Interviewer: How can a binder cover greasy side chains while also satisfying the charges scattered among them? That is the problem at this largely helical site on the plasmid maintenance system killer protein from Bradyrhizobium.

The target is: MRIGFSTAALARTFSEFDRLRRAFGDEMAYKLANRMAVLDAADTLALVPSMPPIGCRQLDGDARFGVMVAKTQRLVFCAVGANVRKRAVDLARVTEIEIEGVR

The starting minibinder is: SRYWNGAPYVRELFGGAAGDDPARHAELYAIFKELVREALLAGEPVDPELDALVARLRREASRLFRERKR

Backbone model:
Amino acid sequence: MRIGFSTAALARTFSEFDRLRRAFGDEMAYKLANRMAVLDAADTLALVPSMPPIGCRQLDGDARFGVMVAKTQRLVFCAVGANVRKRAVDLARVTEIEIEGVR
Amino acid sequence: SRYWNGAPYVRELFGGAAGDDPARHAELYAIFKELVREALLAGEPVDPELDALVARLRREASRLFRERKR
């Protein structure tokens, strides 16, 4: 999928592995890099696994999703072009996402 | 670019097999991305398959580098 960022600061942090490592530490940086590669390779959000260890799931109420990057942390993103009033997002139609951070 | 690009990460994803050539990094990332996409379409478990794909690409990258040397 096409991957954007909610802020220029996030885009800069993800632009190089050294920046990612300084922001999150070594272990998290490797996990984030692997999750980004999966999201990049998936043609649509429907191809992103919902089962652990990826565990992609919709977060509360909006076109917002998270994939697991640690036991208690997720890489959070939104589906670009999704109707924000709809709680049922058609994942097979999502081809662009925007990274919001790690929560 | 305004969109994320995985090519700068290739050294960390594939280790020493990637070398230092940016054109190699882009090529290796494109191959890796295609293999990940194929695994996703097949419904294969991704994290164990990512380790296998990384190991496979490390072997193929070494072969590709040898083939370009004449």
């Amino acid at each position: 999928m096409r991957i954007g960022f909610s802020t220029a600061a996030l885009a800069r942090t993800f632009s190089e592995f050294d920046r990612l490592r300084r922001a999150f530490g070594d272990e998290m940086a490797y996990k984030l890099a692997n999750r980004m590669a999966v999201l990049d390779a998936a043609d649509t959000l429907a191809l992103v696994p919902s089962m652990p260890p990826i565990g992609c799931r919709q977060l509360d109420g909006d076109a917002r999703f998270g994939v697991m990057v640690a036991k208690t942390q997720r890489l959070v993103f939104c589906a670009v072009g999704a109707n924000v009033r709809k709680r049922a997002v058609d994942l097979a139609r999502v081809t662009e996402i925007e990274i919001e951070g790690v929560r | 670019s305004r969109y994320w690009n995985g090519a700068p990460y290739v050294r960390e994803l594939f280790g020493g097999a990637a070398g230092d050539d940016p054109a190699r990094h882009a090529e290796l990332y494109a191959i890796f991305k295609e293999l990940v996409r194929e695994a996703l379409l097949a419904g294969e478990p991704v994290d164990p398959e990512l380790d296998a794909l990384v190991a496979r690409l490390r072997r193929e990258a070494s072969r590709l580098f040898r083939e370009r040397k004449r």

Designer: It needs both nonpolar packing and well-placed polar groups. The structures here are models, so every effect on binding is a prediction rather than a measurement.

Interviewer: Taking mutations as always the binder's, what about V to L at position 54 and A to E at position 55?

Designer: Predicted binding is essentially unchanged. Neither original residue, in helix 3, holds a steady contact. L54 only grazes the target's N34 and E55 stays clear, so the starting design remains the running best.

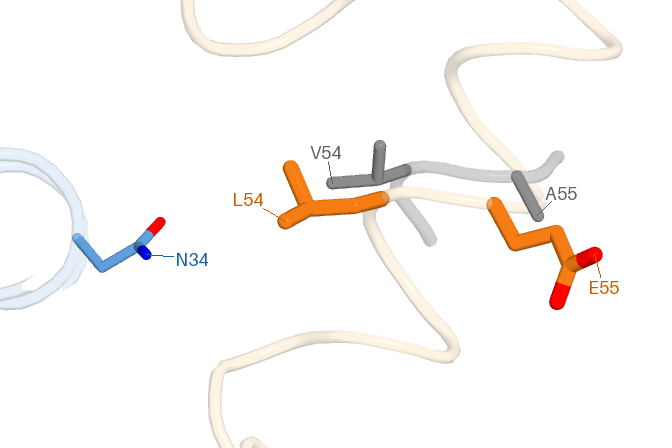
V to L at position 54 and A to E at position 55 near target N34, with old side chains gray, new ones orange and target residues blue. Only one of the repeated predictions is pictured each time, with dashes for its possible hydrogen bonds; only those that persist from model to model count as bonds in the text.

Interviewer: Next is L to K at position 40, with L to F at position 41.

Designer: That is a large predicted loss, with no reliable placement of the binder. In helix 2, L40 nestles among the target's V38, A41, A42 and P49, while L41 meets its L47. Burying lysine's charge there is plausibly costly, though phenylalanine may contribute.

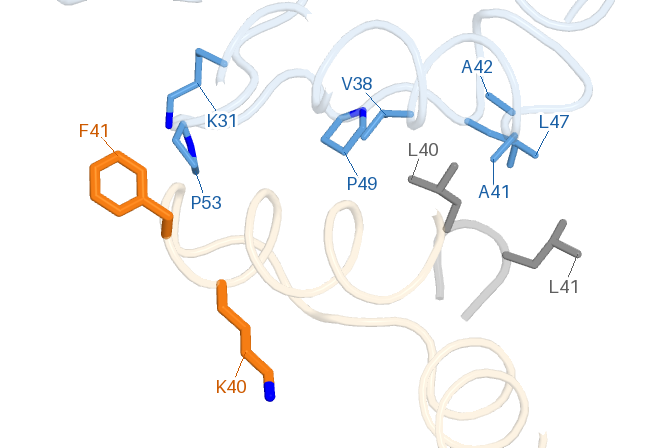
Mutations at positions 40 and 41, overlaid on the earlier pose near target V38, A41, L47 and P49.

Interviewer: And W to F at position 4, with E to A at position 44?

Designer: The pair comes out ahead in the prediction and becomes the running best. In the opening loop, F4 keeps tryptophan's backbone hydrogen bond to target I3 and its packing against I3, F5, M36 and D40, but loses F14. Elsewhere, binder Y3 gains target G4 and binder V46 gains I54, while binder Y29 stops packing against D40. The smaller ring may let the binder settle differently, although position 44, with no steady contact, could matter too.

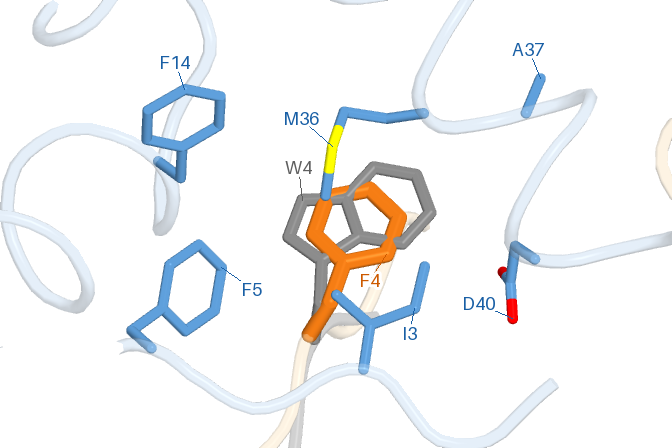
W to F at position 4, with target I3, F5, F14, M36 and D40.

Interviewer: What of R to D at position 37 and L to K at position 41?

Designer: They are predicted to be severely damaging. R37's salt bridge to target D43 gives way to two neighbouring negative charges, which probably repel. K41 forms its own bridge to D43 and still touches L47, apparently without compensating.

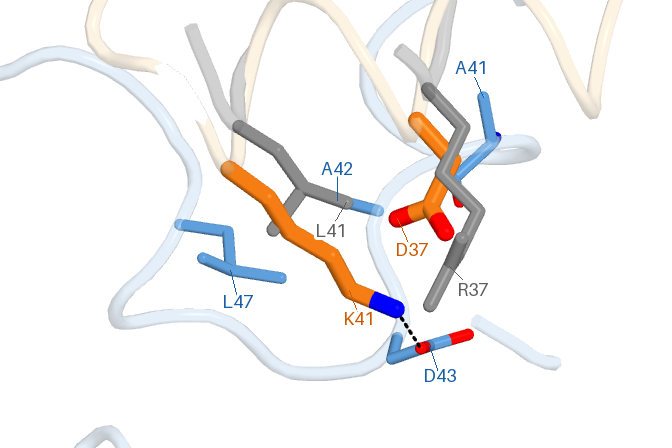
R to D at position 37 and L to K at position 41, near target D43 and L47.

Interviewer: Then P to S at position 8, with K to R at position 33?

Designer: Predicted binding is improved, and both are carried forward. In helix 1, S8 trades proline's contact with target E16 for a hydrogen bond to the S15 backbone. R33 keeps lysine's packing and salt bridge to target D40, adding a hydrogen bond to that residue's backbone. Either new bond could explain the gain.

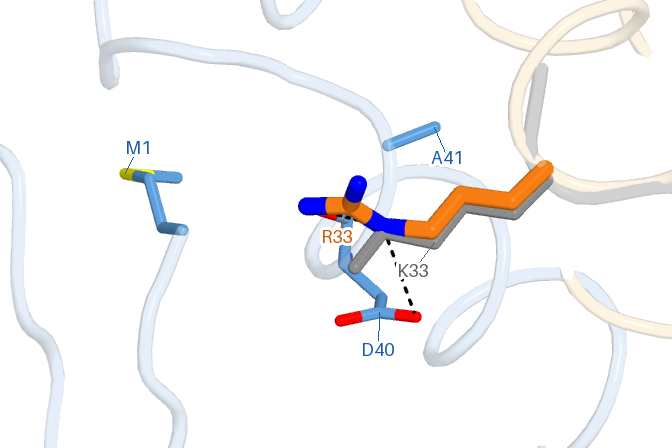
K to R at position 33, beside target D40 and A41.

Interviewer: How about S to L at position 1 and R to K at position 33?

Designer: This comes out behind in the prediction. K33 retains the salt bridge but loses the bond to the target's D40 backbone, and L1 loses serine's faint touch on target F5. That fits a preference for arginine without isolating it.

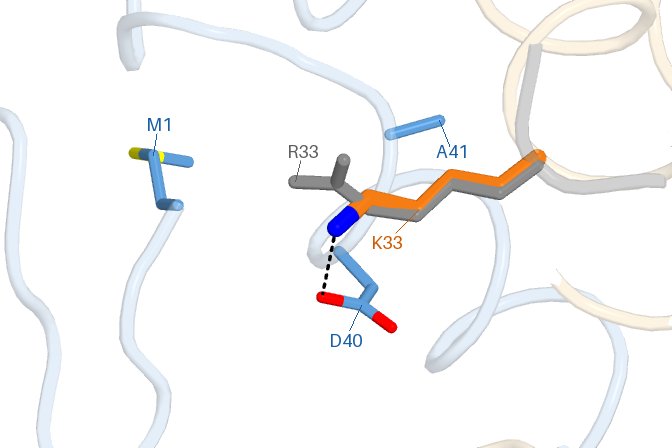
R to K at position 33, beside target D40 and A41.

Interviewer: And E to M at position 12, with R to N at position 33?

Designer: Predicted binding is sharply reduced, and the model finds no convincing arrangement. E12 lies against target F17 and pairs with R21, despite the like charge of nearby D18. Neutral replacements can sustain neither that salt bridge nor R33's to D40, which may explain the loss.

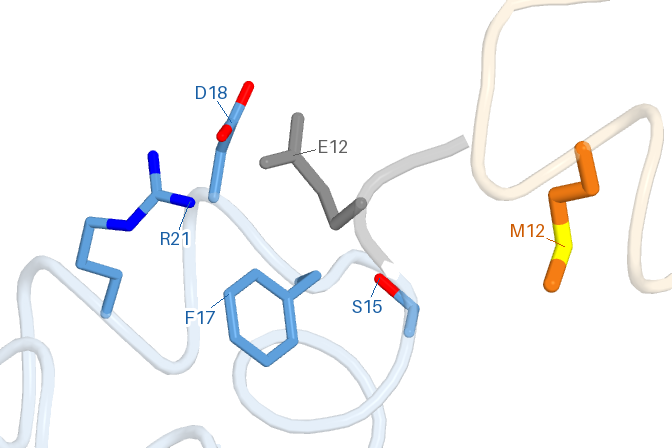
E to M at position 12, overlaid on the earlier pose near target F17, D18 and R21.

Interviewer: This round has Y to Q at position 3 and D to Y at position 47.

Designer: It gives a predicted loss. Y3 rests against the target's strand at R2 and G4, whereas Q3 merely brushes R2, I3 and F5. Y47 keeps contact with target P53 but forfeits aspartate's salt bridges to K31 and R35. Both changes could contribute.

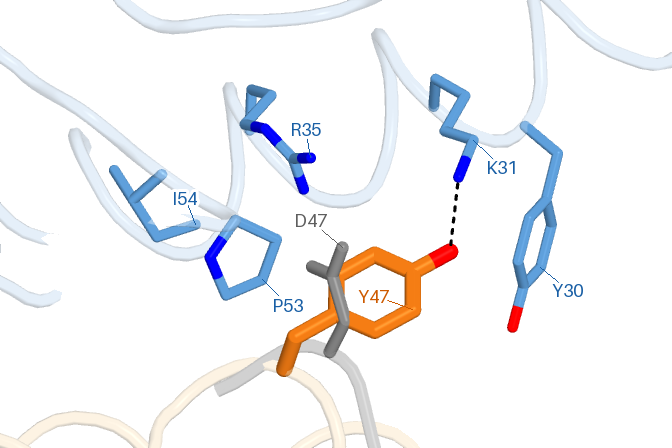
D to Y at position 47, near target K31, R35 and P53.

Interviewer: What about Y to Q at position 3 with V to M at position 36?

Designer: They fall far behind in the prediction. Q3 holds target R2 but loses G4. M36 touches target V38 and A41 just as valine does. The longer chain might crowd that surface, but the contacts don't explain so large a drop.

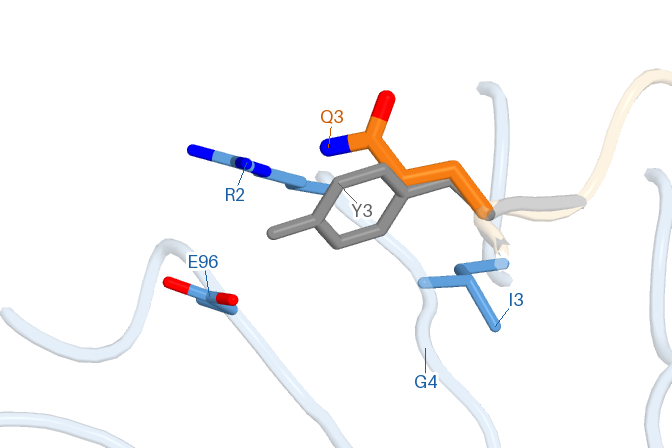
Y to Q at position 3, beside target R2, I3 and G4.

Interviewer: Now F to M at position 4 and R to M at position 33?

Designer: The predicted loss is large, and the binder's position becomes uncertain. Methionine offers neither F4's flat ring against target I3, F5 and M36 nor R33's charge for D40, so two likely anchors change together.

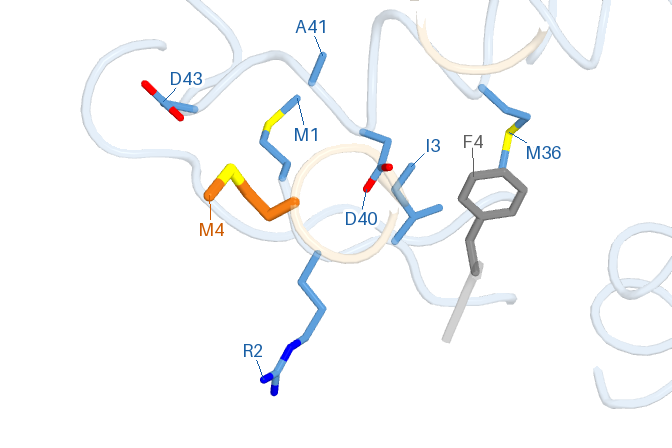
F to M at position 4, overlaid on the earlier pose near target I3, M36 and D40.

Interviewer: And L to F at position 13, with L to T at position 50?

Designer: They are predicted to be tolerated, leaving the running best as it is. F13 extends leucine's contact with target Y30 to A33, N34 and A37, and T50 swaps packing against N34 for a hydrogen bond. Binder E49 gains a salt bridge to target K31 while D47 loses one, and binder Y9 and F32 shed some packing. The gains and losses may simply cancel.

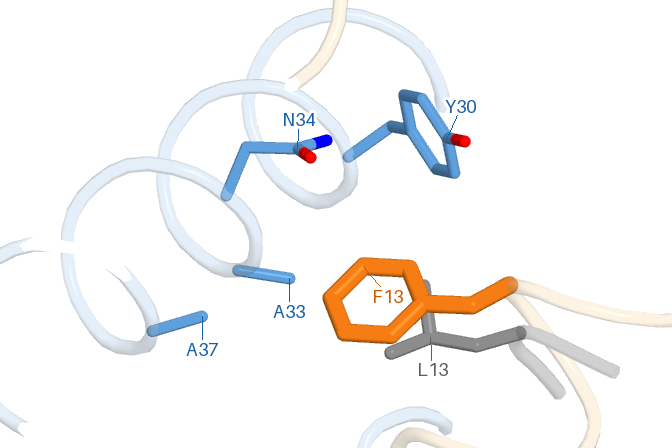
L to F at position 13, with target Y30, A33, N34 and A37.

Interviewer: What follows from Y to E at position 9 and E to K at position 12?

Designer: Predicted binding is greatly reduced. Y9 hydrogen-bonds to the target's F14 backbone and touches F14, E16, F17, L20 and A33, of which E9 keeps only A33. K12 still meets F17 but loses the R21 bridge. A charge probably suits tyrosine's largely greasy niche poorly.

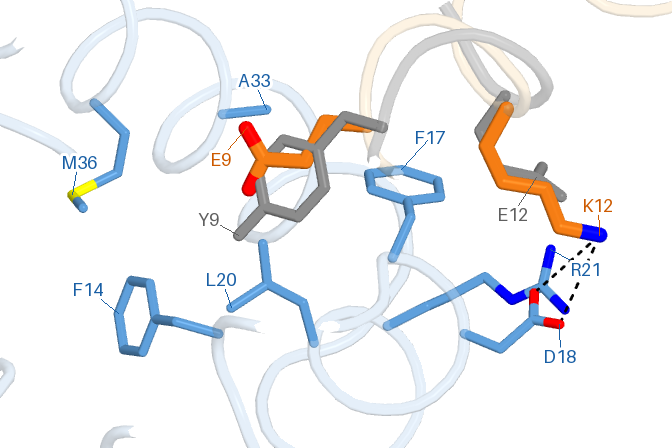
Y to E at position 9 and E to K at position 12, near target F14, F17, R21 and A33.

Interviewer: And Y to F at both positions 9 and 29?

Designer: That comes out behind in the prediction. F9 preserves the packing but loses the bond to target F14, while F29 leans against target D40 without tyrosine's hydrogen bond. At least one hydroxyl seems to matter.

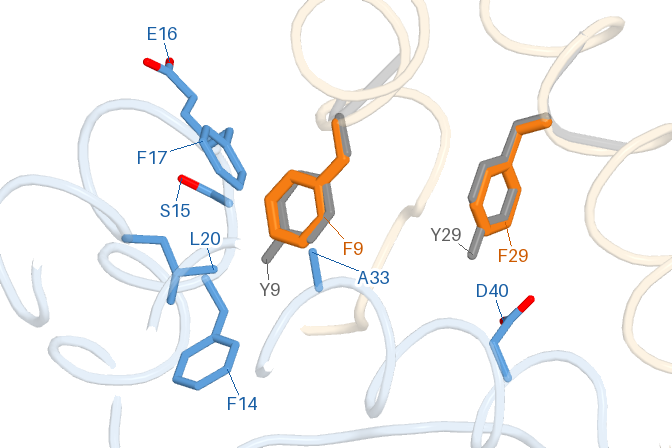
Y to F at positions 9 and 29, near target F14, F17 and D40.

Interviewer: How do L to I at position 13 and D to N at position 51 fare?

Designer: They are predicted to be damaging. Both let go of target Y30, which L13 touches and D51 hydrogen-bonds, and binder V46 loses target I54. Leucine's shape and aspartate's stronger hydrogen-bond acceptance may suit that tyrosine better.

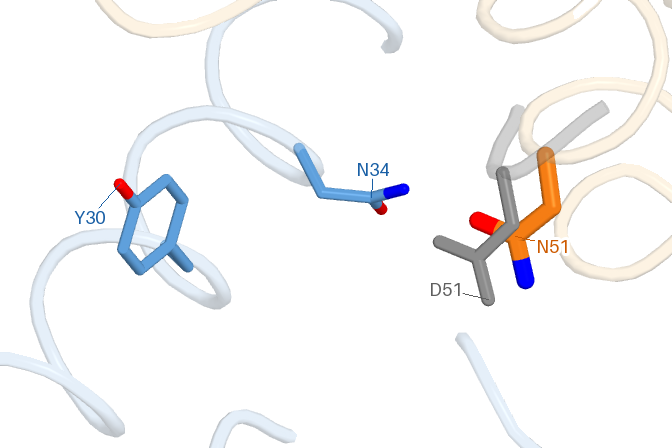
D to N at position 51, near target Y30 and N34.

Interviewer: What about E to Q at position 38 and P to D at position 45?

Designer: They bring a predicted gain and join the running best. Position 38 has no steady contact either way. In the loop before helix 3, D45 just skims target P53, where proline has no steady contact, and binder R37 stops packing against D43. The contacts don't explain this improvement.

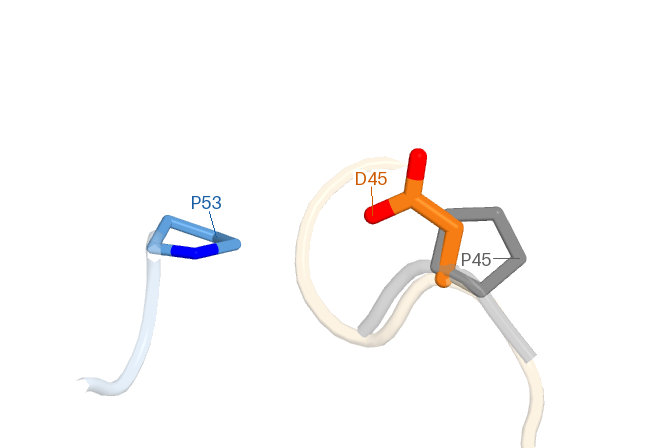
P to D at position 45, near target P53.

Interviewer: And E to W at position 12, with D to E at position 47?

Designer: Predicted binding is heavily reduced. W12 spreads across target F17, Y30 and A33 but gives up R21, and binder L13 loses Y30. E47 keeps its charge and its P53 contact, yet loses the bridges to target K31 and R35. Salt bridges apparently need the right reach too.

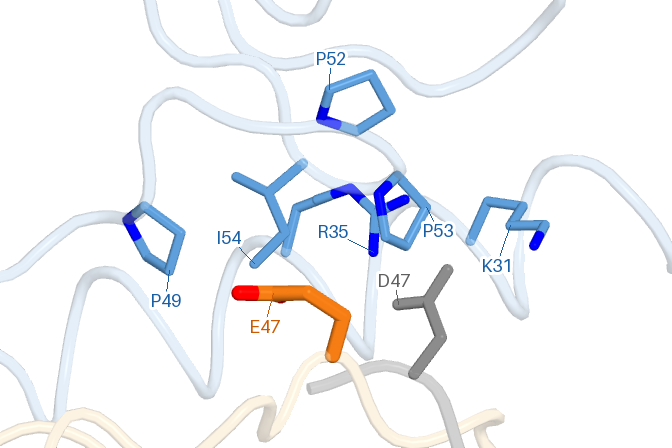
D to E at position 47, near target K31, R35 and P53.

Interviewer: Which design is best overall?

Designer: The one carrying F4, S8, R33, Q38, A44 and D45. It comes out far ahead of the start in the prediction, with a confidently modelled interface: SRYFNGASYVRELFGGAAGDDPARHAELYAIFRELVRQALLAGADVDPELDALVARLRREASRLFRERKR

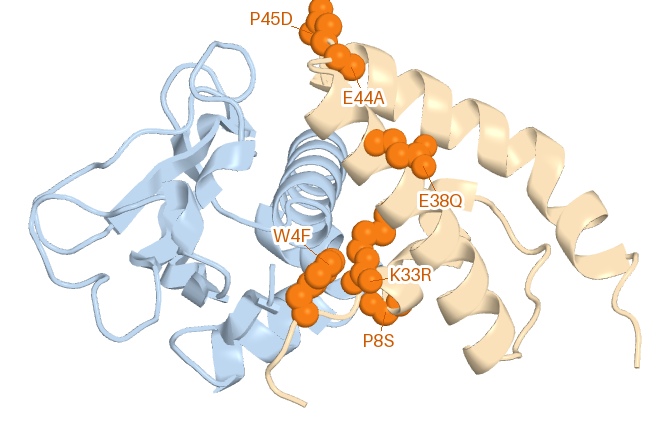
The final complex, with the target pale blue, the binder pale orange and side chains differing from the start as orange spheres.

Interviewer: So what does this target want?

Designer: With the caveat that mutations come in pairs, the predictions favor aromatic binder residues at positions 3, 4 and 9: tyrosine along the target's strand, phenylalanine against I3, F5 and M36, and tyrosine bonding to the F14 backbone, with S8 bonding nearby. They favor aliphatic V36, L40 and L41 over the target's V38, A41 and L47 patch. For charges, they favor binder R33 and R37 facing target D40 and D43, E12 facing R21, and the short D47 facing K31 and R35, while L13 and D51 hold target Y30. They argue against putting charges into greasy niches, placing an acid beside D43, or trading salt bridges for bulk.